# Shaping a minibinder against a hemerythrin-like protein

The target, a hemerythrin-like domain-containing protein from Rhodospirillales: MSAPRRAPHAIGHPDIDRAHSALADVIGVLSAGYCDADLVDTQIKILERYVIEHFALEESLMFDSGYPDLAEHKALHQYFREKVRRLRAQWAETGHPDLHKSIAEDLSDWLSGHIESADRAYIPWILGTLTAE

The starting 92-residue minibinder: QDDDDDDRRRARFRSIAFFEIMALYNQAKALAKRIKKNKNDDGLEKKFAKVVRKAFKLIAEFLEDGEGNREGFERLWEILSAIARIVIAAAQ

The site is mostly helical. It combines the target's nonpolar V26, V29, L39 and I46 with its charged D25, K45, R49 and E53, plus Y34 and D36 on a loop. The binder faces it with helices 2 and 3. All structures and binding outcomes here are computed, with no affinity measurements behind them. Each trial modifies the working design, meaning the best one so far.

## The helical face and its edges

Trial 1 makes A60L and E74M. Binder A60 rests on target I46, while E74 sits near the like-charged target D15. Introduce both and you get a predicted improvement in binding, so they carry forward. L60 reaches target T42 and K45 as well as I46, and M74 packs on target D15. Fuller packing and relief of charge repulsion could each contribute.

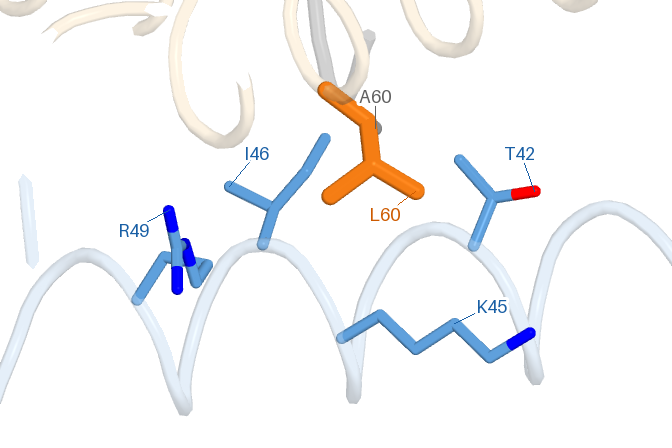
A60L beside target T42, K45, I46 and R49, with the old side chain gray, the new one orange and target residues blue. Each close-up shows one of several predicted models, with close polar atoms joined by dashes; only those that persist from model to model count as bonds in the text.

Trial 2 combines F48Y, F56D, R70H and S81T. F48 grazes target Y34, F56 lies on target L39, Q43 and I46, R70 touches target L57, and S81 meets target A22 and hydrogen-bonds to D25. With these in place, predicted binding is far weaker than for the working design. No reliable pose emerges. Putting aspartate on a greasy patch is my main suspect, though it is not tested alone.

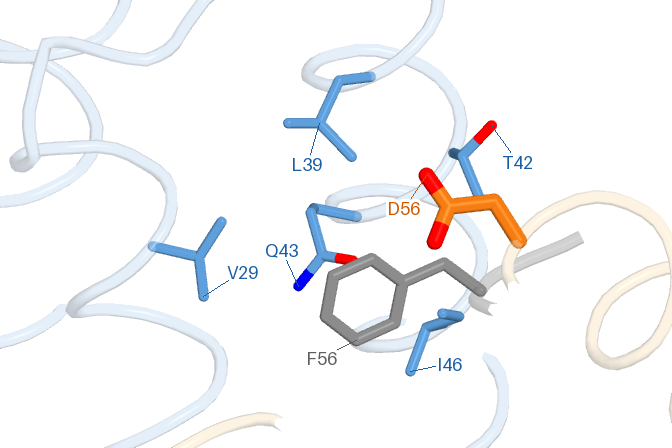
F56D, laid onto the earlier pose, near target V29, L39, T42, Q43 and I46.

Trial 3 pairs F48L with R70A, replacing side chains that brush target Y34 and pack on target L57, respectively. The variant is modelled to bind less tightly. L48 packs on target Y34, but A70 has no steady partner. Losing arginine's reach may outweigh the extra packing at the loop.

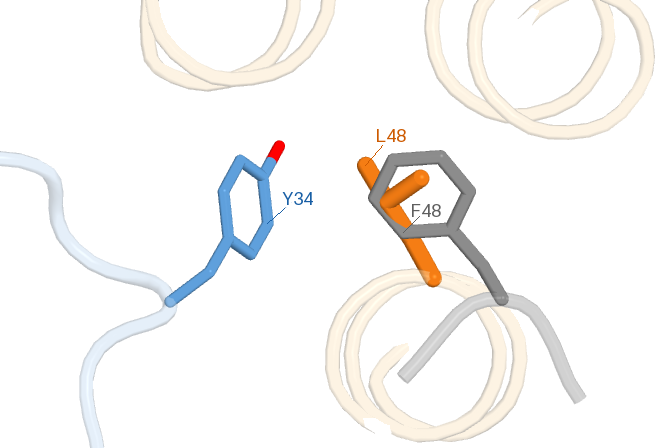
F48L next to target Y34.

Trial 4 makes R53K, M74I, S81W and R85H. R53 forms a salt bridge with target D36, and M74 touches target D15. S81 and R85 both engage target D25, the arginine through a salt bridge. Against the working design, the variant ranks about equally for predicted binding and is not kept. K53 preserves its bridge and W81 spreads over target R18, S21, A22 and D25, but I74 loses contact and H85 only skims D25. Gains and losses may cancel.

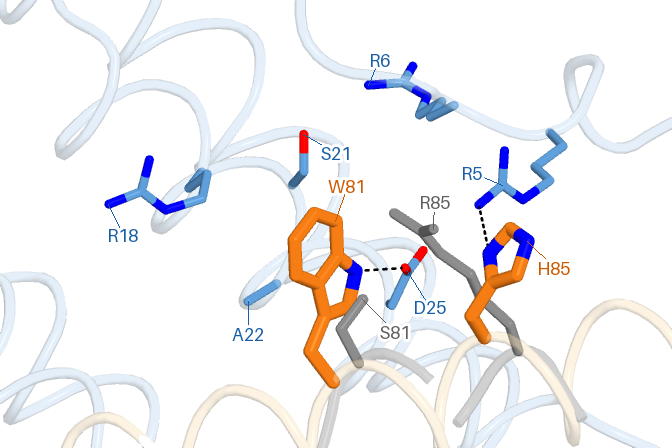
S81W and R85H among target R5, R6, R18, S21, A22 and D25.

Trial 5 brings A49K, I59V, G72E and W77F. A49 and G72 have no steady target contact, I59 grazes target I46, and W77 lies on target A19, Y50 and E53. If the binder acquires all four, the complex is expected to be more stable, and they join the working design. K49 now packs on target Y34, while F77 retains target Y50 and E53. V59 still just brushes target I46, and E72 makes no steady contact. The added loop contact or a better-fitting ring could be responsible.

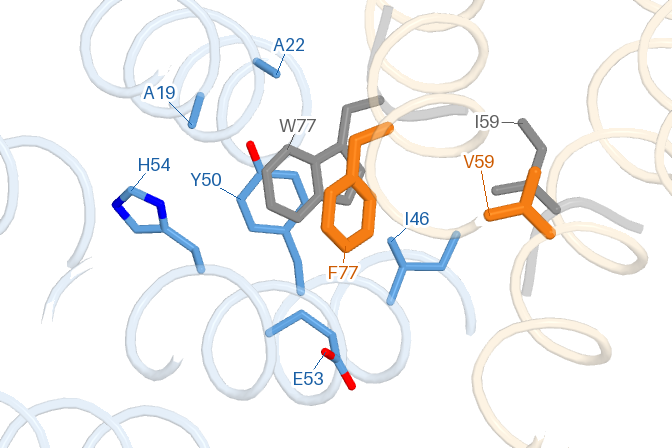
W77F and I59V with target A19, A22, I46, Y50, E53 and H54.

## Around target K45, I46 and R49

Trial 6 tries L60Y and S81N. L60 packs on target K45 and I46, and S81 touches target A22 and hydrogen-bonds to D25. Introduce the pair and predicted binding declines sharply. Both replacements keep those partners, and Y60 adds target T42, so local contacts don't explain the drop. Binder I88 and A91 lose target V29 and Y34, respectively, perhaps because the bulkier side chains shift the binder.

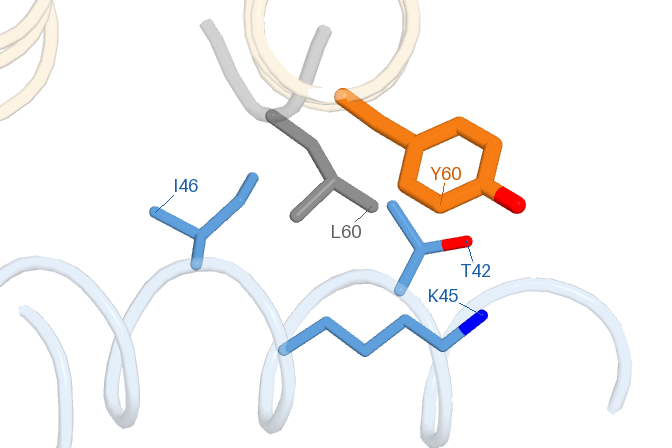
L60Y against target T42, K45 and I46.

Trial 7 makes L60E, R85Q and Q92D. L60 covers target K45 and I46, R85 bridges to target D25, and Q92 has no steady partner. With these in place, computed binding is weaker. E60 gains a salt bridge to target K45 and a hydrogen bond to T42, but leaves I46. Q85 trades its bridge for a hydrogen bond. Polar contacts must pay for displacing water, so they may be poor compensation for lost hydrophobic packing.

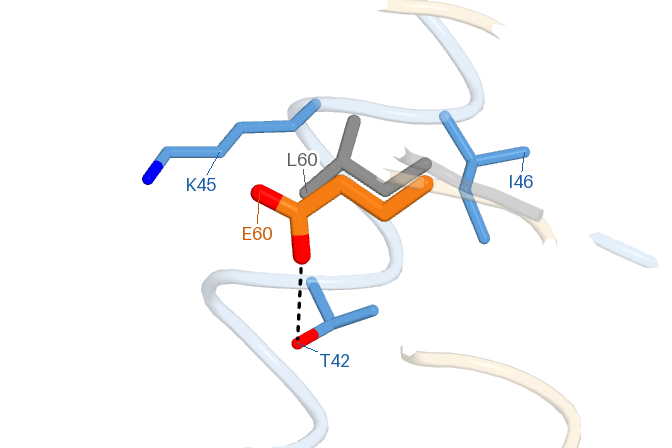
L60E near target T42, K45 and I46.

Trial 8 combines L63Q, E64Y, F73R and V87I. L63 packs on target I46 and R49, E64 on target R49, F73 on target E53, and V87 on target Y34. This complex is predicted to hold together much less tightly. R73 bridges to target E53 and I87 adds target V29, yet Q63 loses steady contact and Y64 barely reaches target E53. Uncovering the I46 and R49 patch is a plausible cause.

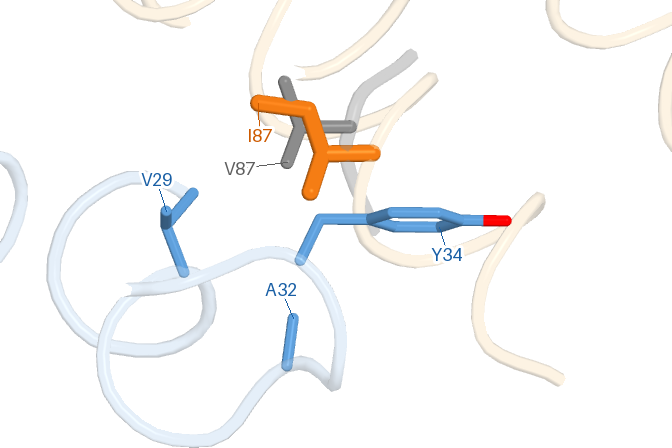
V87I beside target V29, A32 and Y34.

Trial 9 makes E45R, L63Y and R85A. Binder E45 skims target Y34, L63 sits on target I46 and R49, and R85 pairs with target D25. Compared with the working design, the variant ranks lower for predicted binding. R45 hydrogen-bonds to target Y34, but Y63 lets go of target I46 and A85 cannot form the salt bridge. Those losses probably outweigh the new bond.

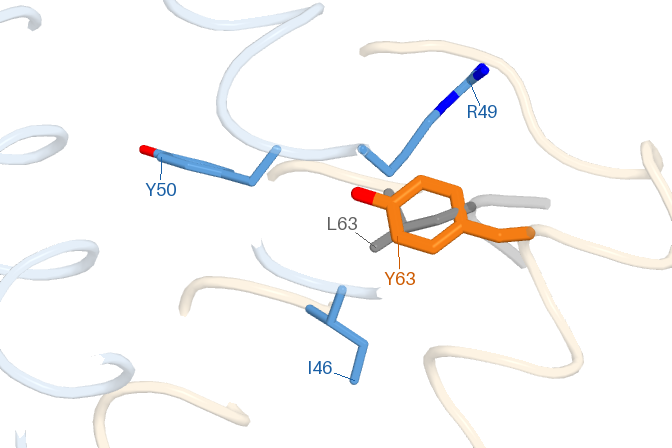
L63Y with target I46, R49 and Y50.

Trial 10 makes E45K, L63I and S81A. E45 and L63 start from the same contacts, and S81 touches target A22 and hydrogen-bonds to D25. Given these substitutions, the complex is expected to be more stable, and all three carry forward. Binder K45 packs on target Y34, I63 keeps target I46 and R49, and A81 retains only target A22. Binder R70 also gains a salt bridge to target E53. The helices may simply seat better, and the serine's hydrogen bond appears dispensable.

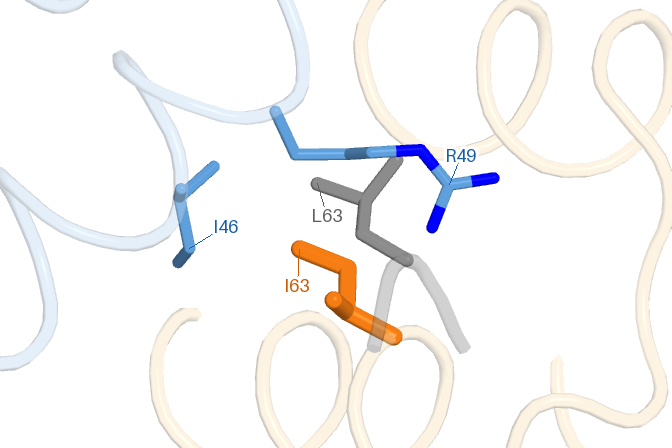
L63I against target I46 and R49.

Trial 11 pairs K45R with F73D. Binder K45 rests on target Y34, and F73 spans target R49, Y50 and E53. Introduce both and you get a large predicted decline in binding. R45 hydrogen-bonds to target Y34. D73 bridges to target R49 but sits close to the negative E53, and binder I63 loses target I46. Lost ring packing and charge repulsion likely dominate.

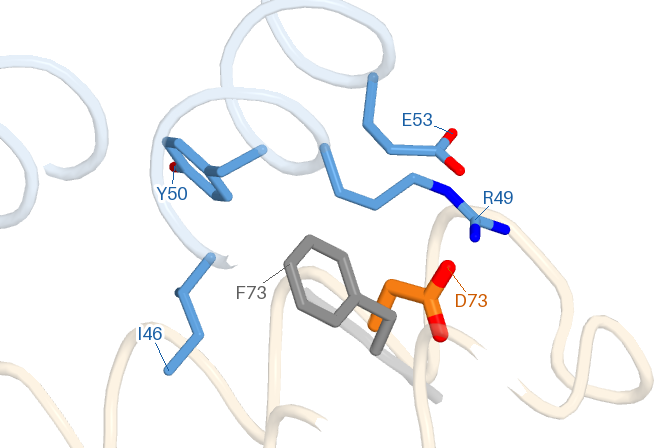
F73D among target I46, R49, Y50 and E53.

## Helix 2, from the nonpolar patch to the Y34 loop

Trial 12 makes F56R and A90M. F56 now nestles among target V26, V29, L39, Q43 and I46, while A90 touches target Y34. With both in place, modelled binding is far weaker. M90 stays on target Y34. R56 keeps target L39 and hydrogen-bonds to Q43, but abandons V26, V29 and I46. As with aspartate in trial 2, a charge seems ill suited to this hydrophobic spot.

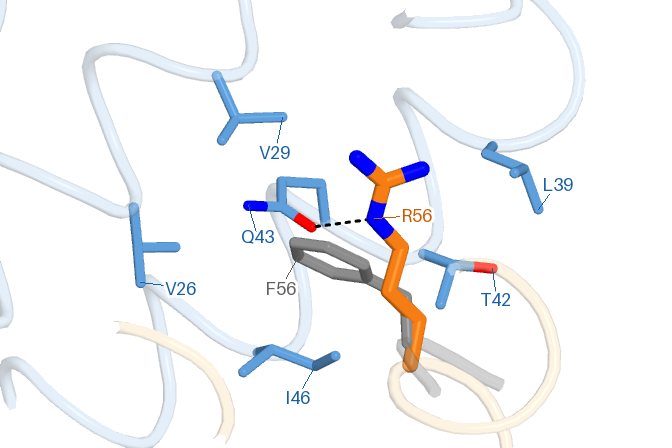
F56R with target V26, V29, L39, T42, Q43 and I46.

Trial 13 tries K49I, F56W and L60V. K49 lies on target Y34, F56 fills that same patch, and L60 covers target T42, K45 and I46. The variant is predicted to bind less tightly. I49 keeps target Y34, W56 hydrogen-bonds to target Q43 but loses L39 and I46, and the shorter V60 misses target K45. Shape seems to matter as well as hydrophobicity.

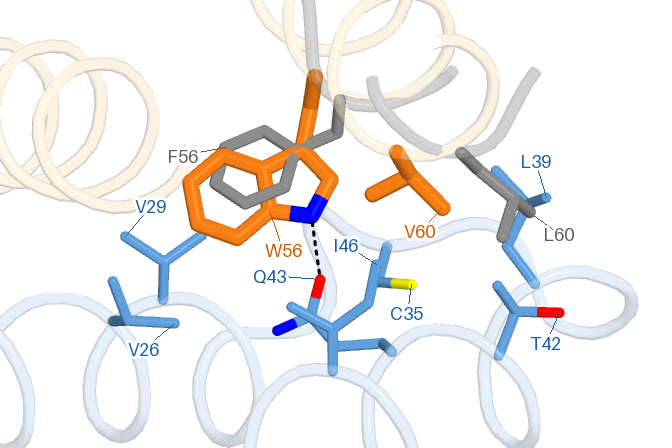
F56W and L60V, with the old binder laid onto the new pose, near target V26, V29, C35, L39, T42, Q43 and I46.

Trial 14 combines F48L, L60I, E78D and R85K. F48 touches target Y34, L60 covers target T42, K45 and I46, E78 meets target R18, and R85 bridges to target D25. Predicted binding ranks about level with the working design, which stays unchanged. L48 and I60 keep their partners, D78 only grazes the target, and K85 packs on target D25 without a bridge. Binder K49 gains a bridge to target D36, possibly compensating. Conservative swaps appear tolerable in this combination.

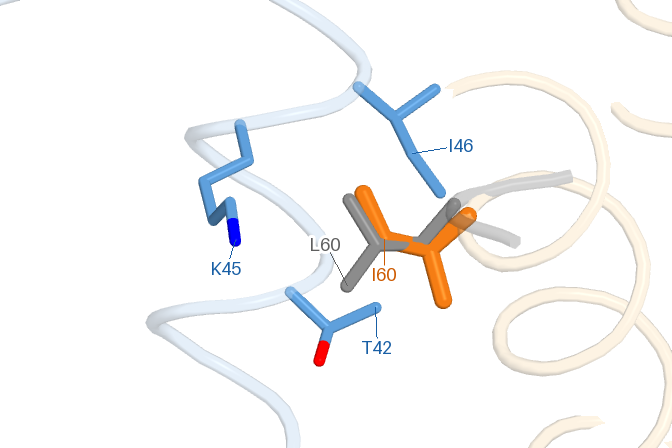
L60I beside target T42, K45 and I46.

Trial 15 makes V52D, K57R and L60F. V52 and K57 lightly touch target L39 and T42, respectively, and L60 packs on target T42, K45 and I46. If the binder takes these on, the complex is expected to be less stable. F60 keeps leucine's partners, D52 skims target V29, and R57 has no steady contact. Binder K45 and F48 slip off target Y34, and F56 off target L39. The larger ring or the new charge may displace helix 2.

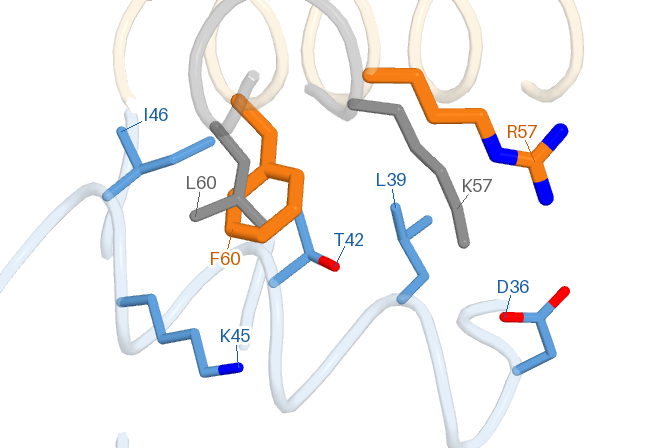
L60F and K57R near target D36, L39, T42, K45 and I46.

Trial 16 makes K45F, K49V, R53Y and L80I. Both lysines pack on target Y34, R53 bridges to target D36 and D38, and L80 touches target I46. Introduce all four and predicted binding falls steeply. F45, V49 and I80 keep their partners, while Y53 packs on target D38 and L39 without salt bridges. Binder F48, A90 and A91 all lose target Y34. Removing positive charge beside the aspartates probably loosens this end.

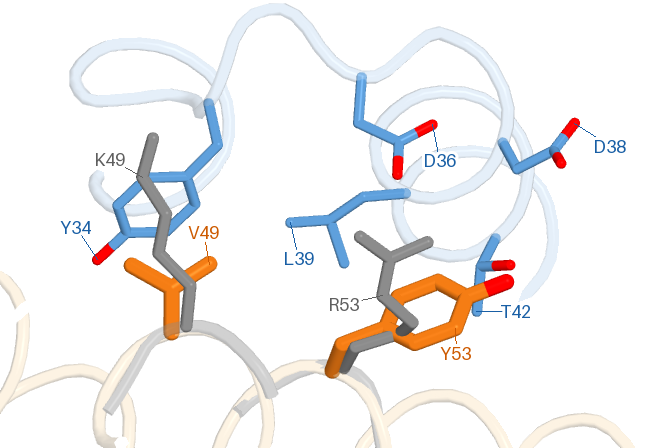
R53Y and K49V with target Y34, D36, D38, L39 and T42.

## The whole interface

The best design comes from trial 10. It carries E45K, A49K, I59V, A60L, L63I, G72E, E74M, W77F and S81A, and is predicted to bind far better than the start, with a confidently modelled interface.

Its sequence: QDDDDDDRRRARFRSIAFFEIMALYNQAKALAKRIKKNKNDDGLKKKFKKVVRKAFKLVLEFIEDGEGNREEFMRLFEILAAIARIVIAAAQ

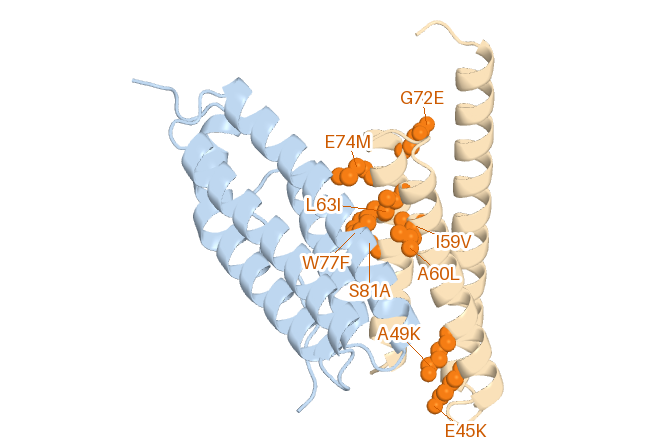
The final complex, with the target pale blue, the binder pale orange and side chains that differ from the start as orange spheres.

Substitutions always came in groups, so preferences at single positions are inferences. The predictions favor a hydrophobic center, with binder F56 among target V26, V29, L39 and I46, and leucine or isoleucine at 60 and 63 covering target I46. Binder F73 and F77 suit the surface around target Y50, and alanine suffices at 81.

Around that center, they favor complementary charges: binder R53 toward target D36 and D38, R70 toward target E53, and R85 toward target D25. Target Y34 is enclosed by binder K45, F48, K49, V87, A90 and A91.

The predictions argue against charges at binder 56, 60 or 73, aromatic rings at 60 or 63, and stripping positive charge from the loop end. Above all, they disfavor giving up packing on target I46 for a new hydrogen bond or salt bridge.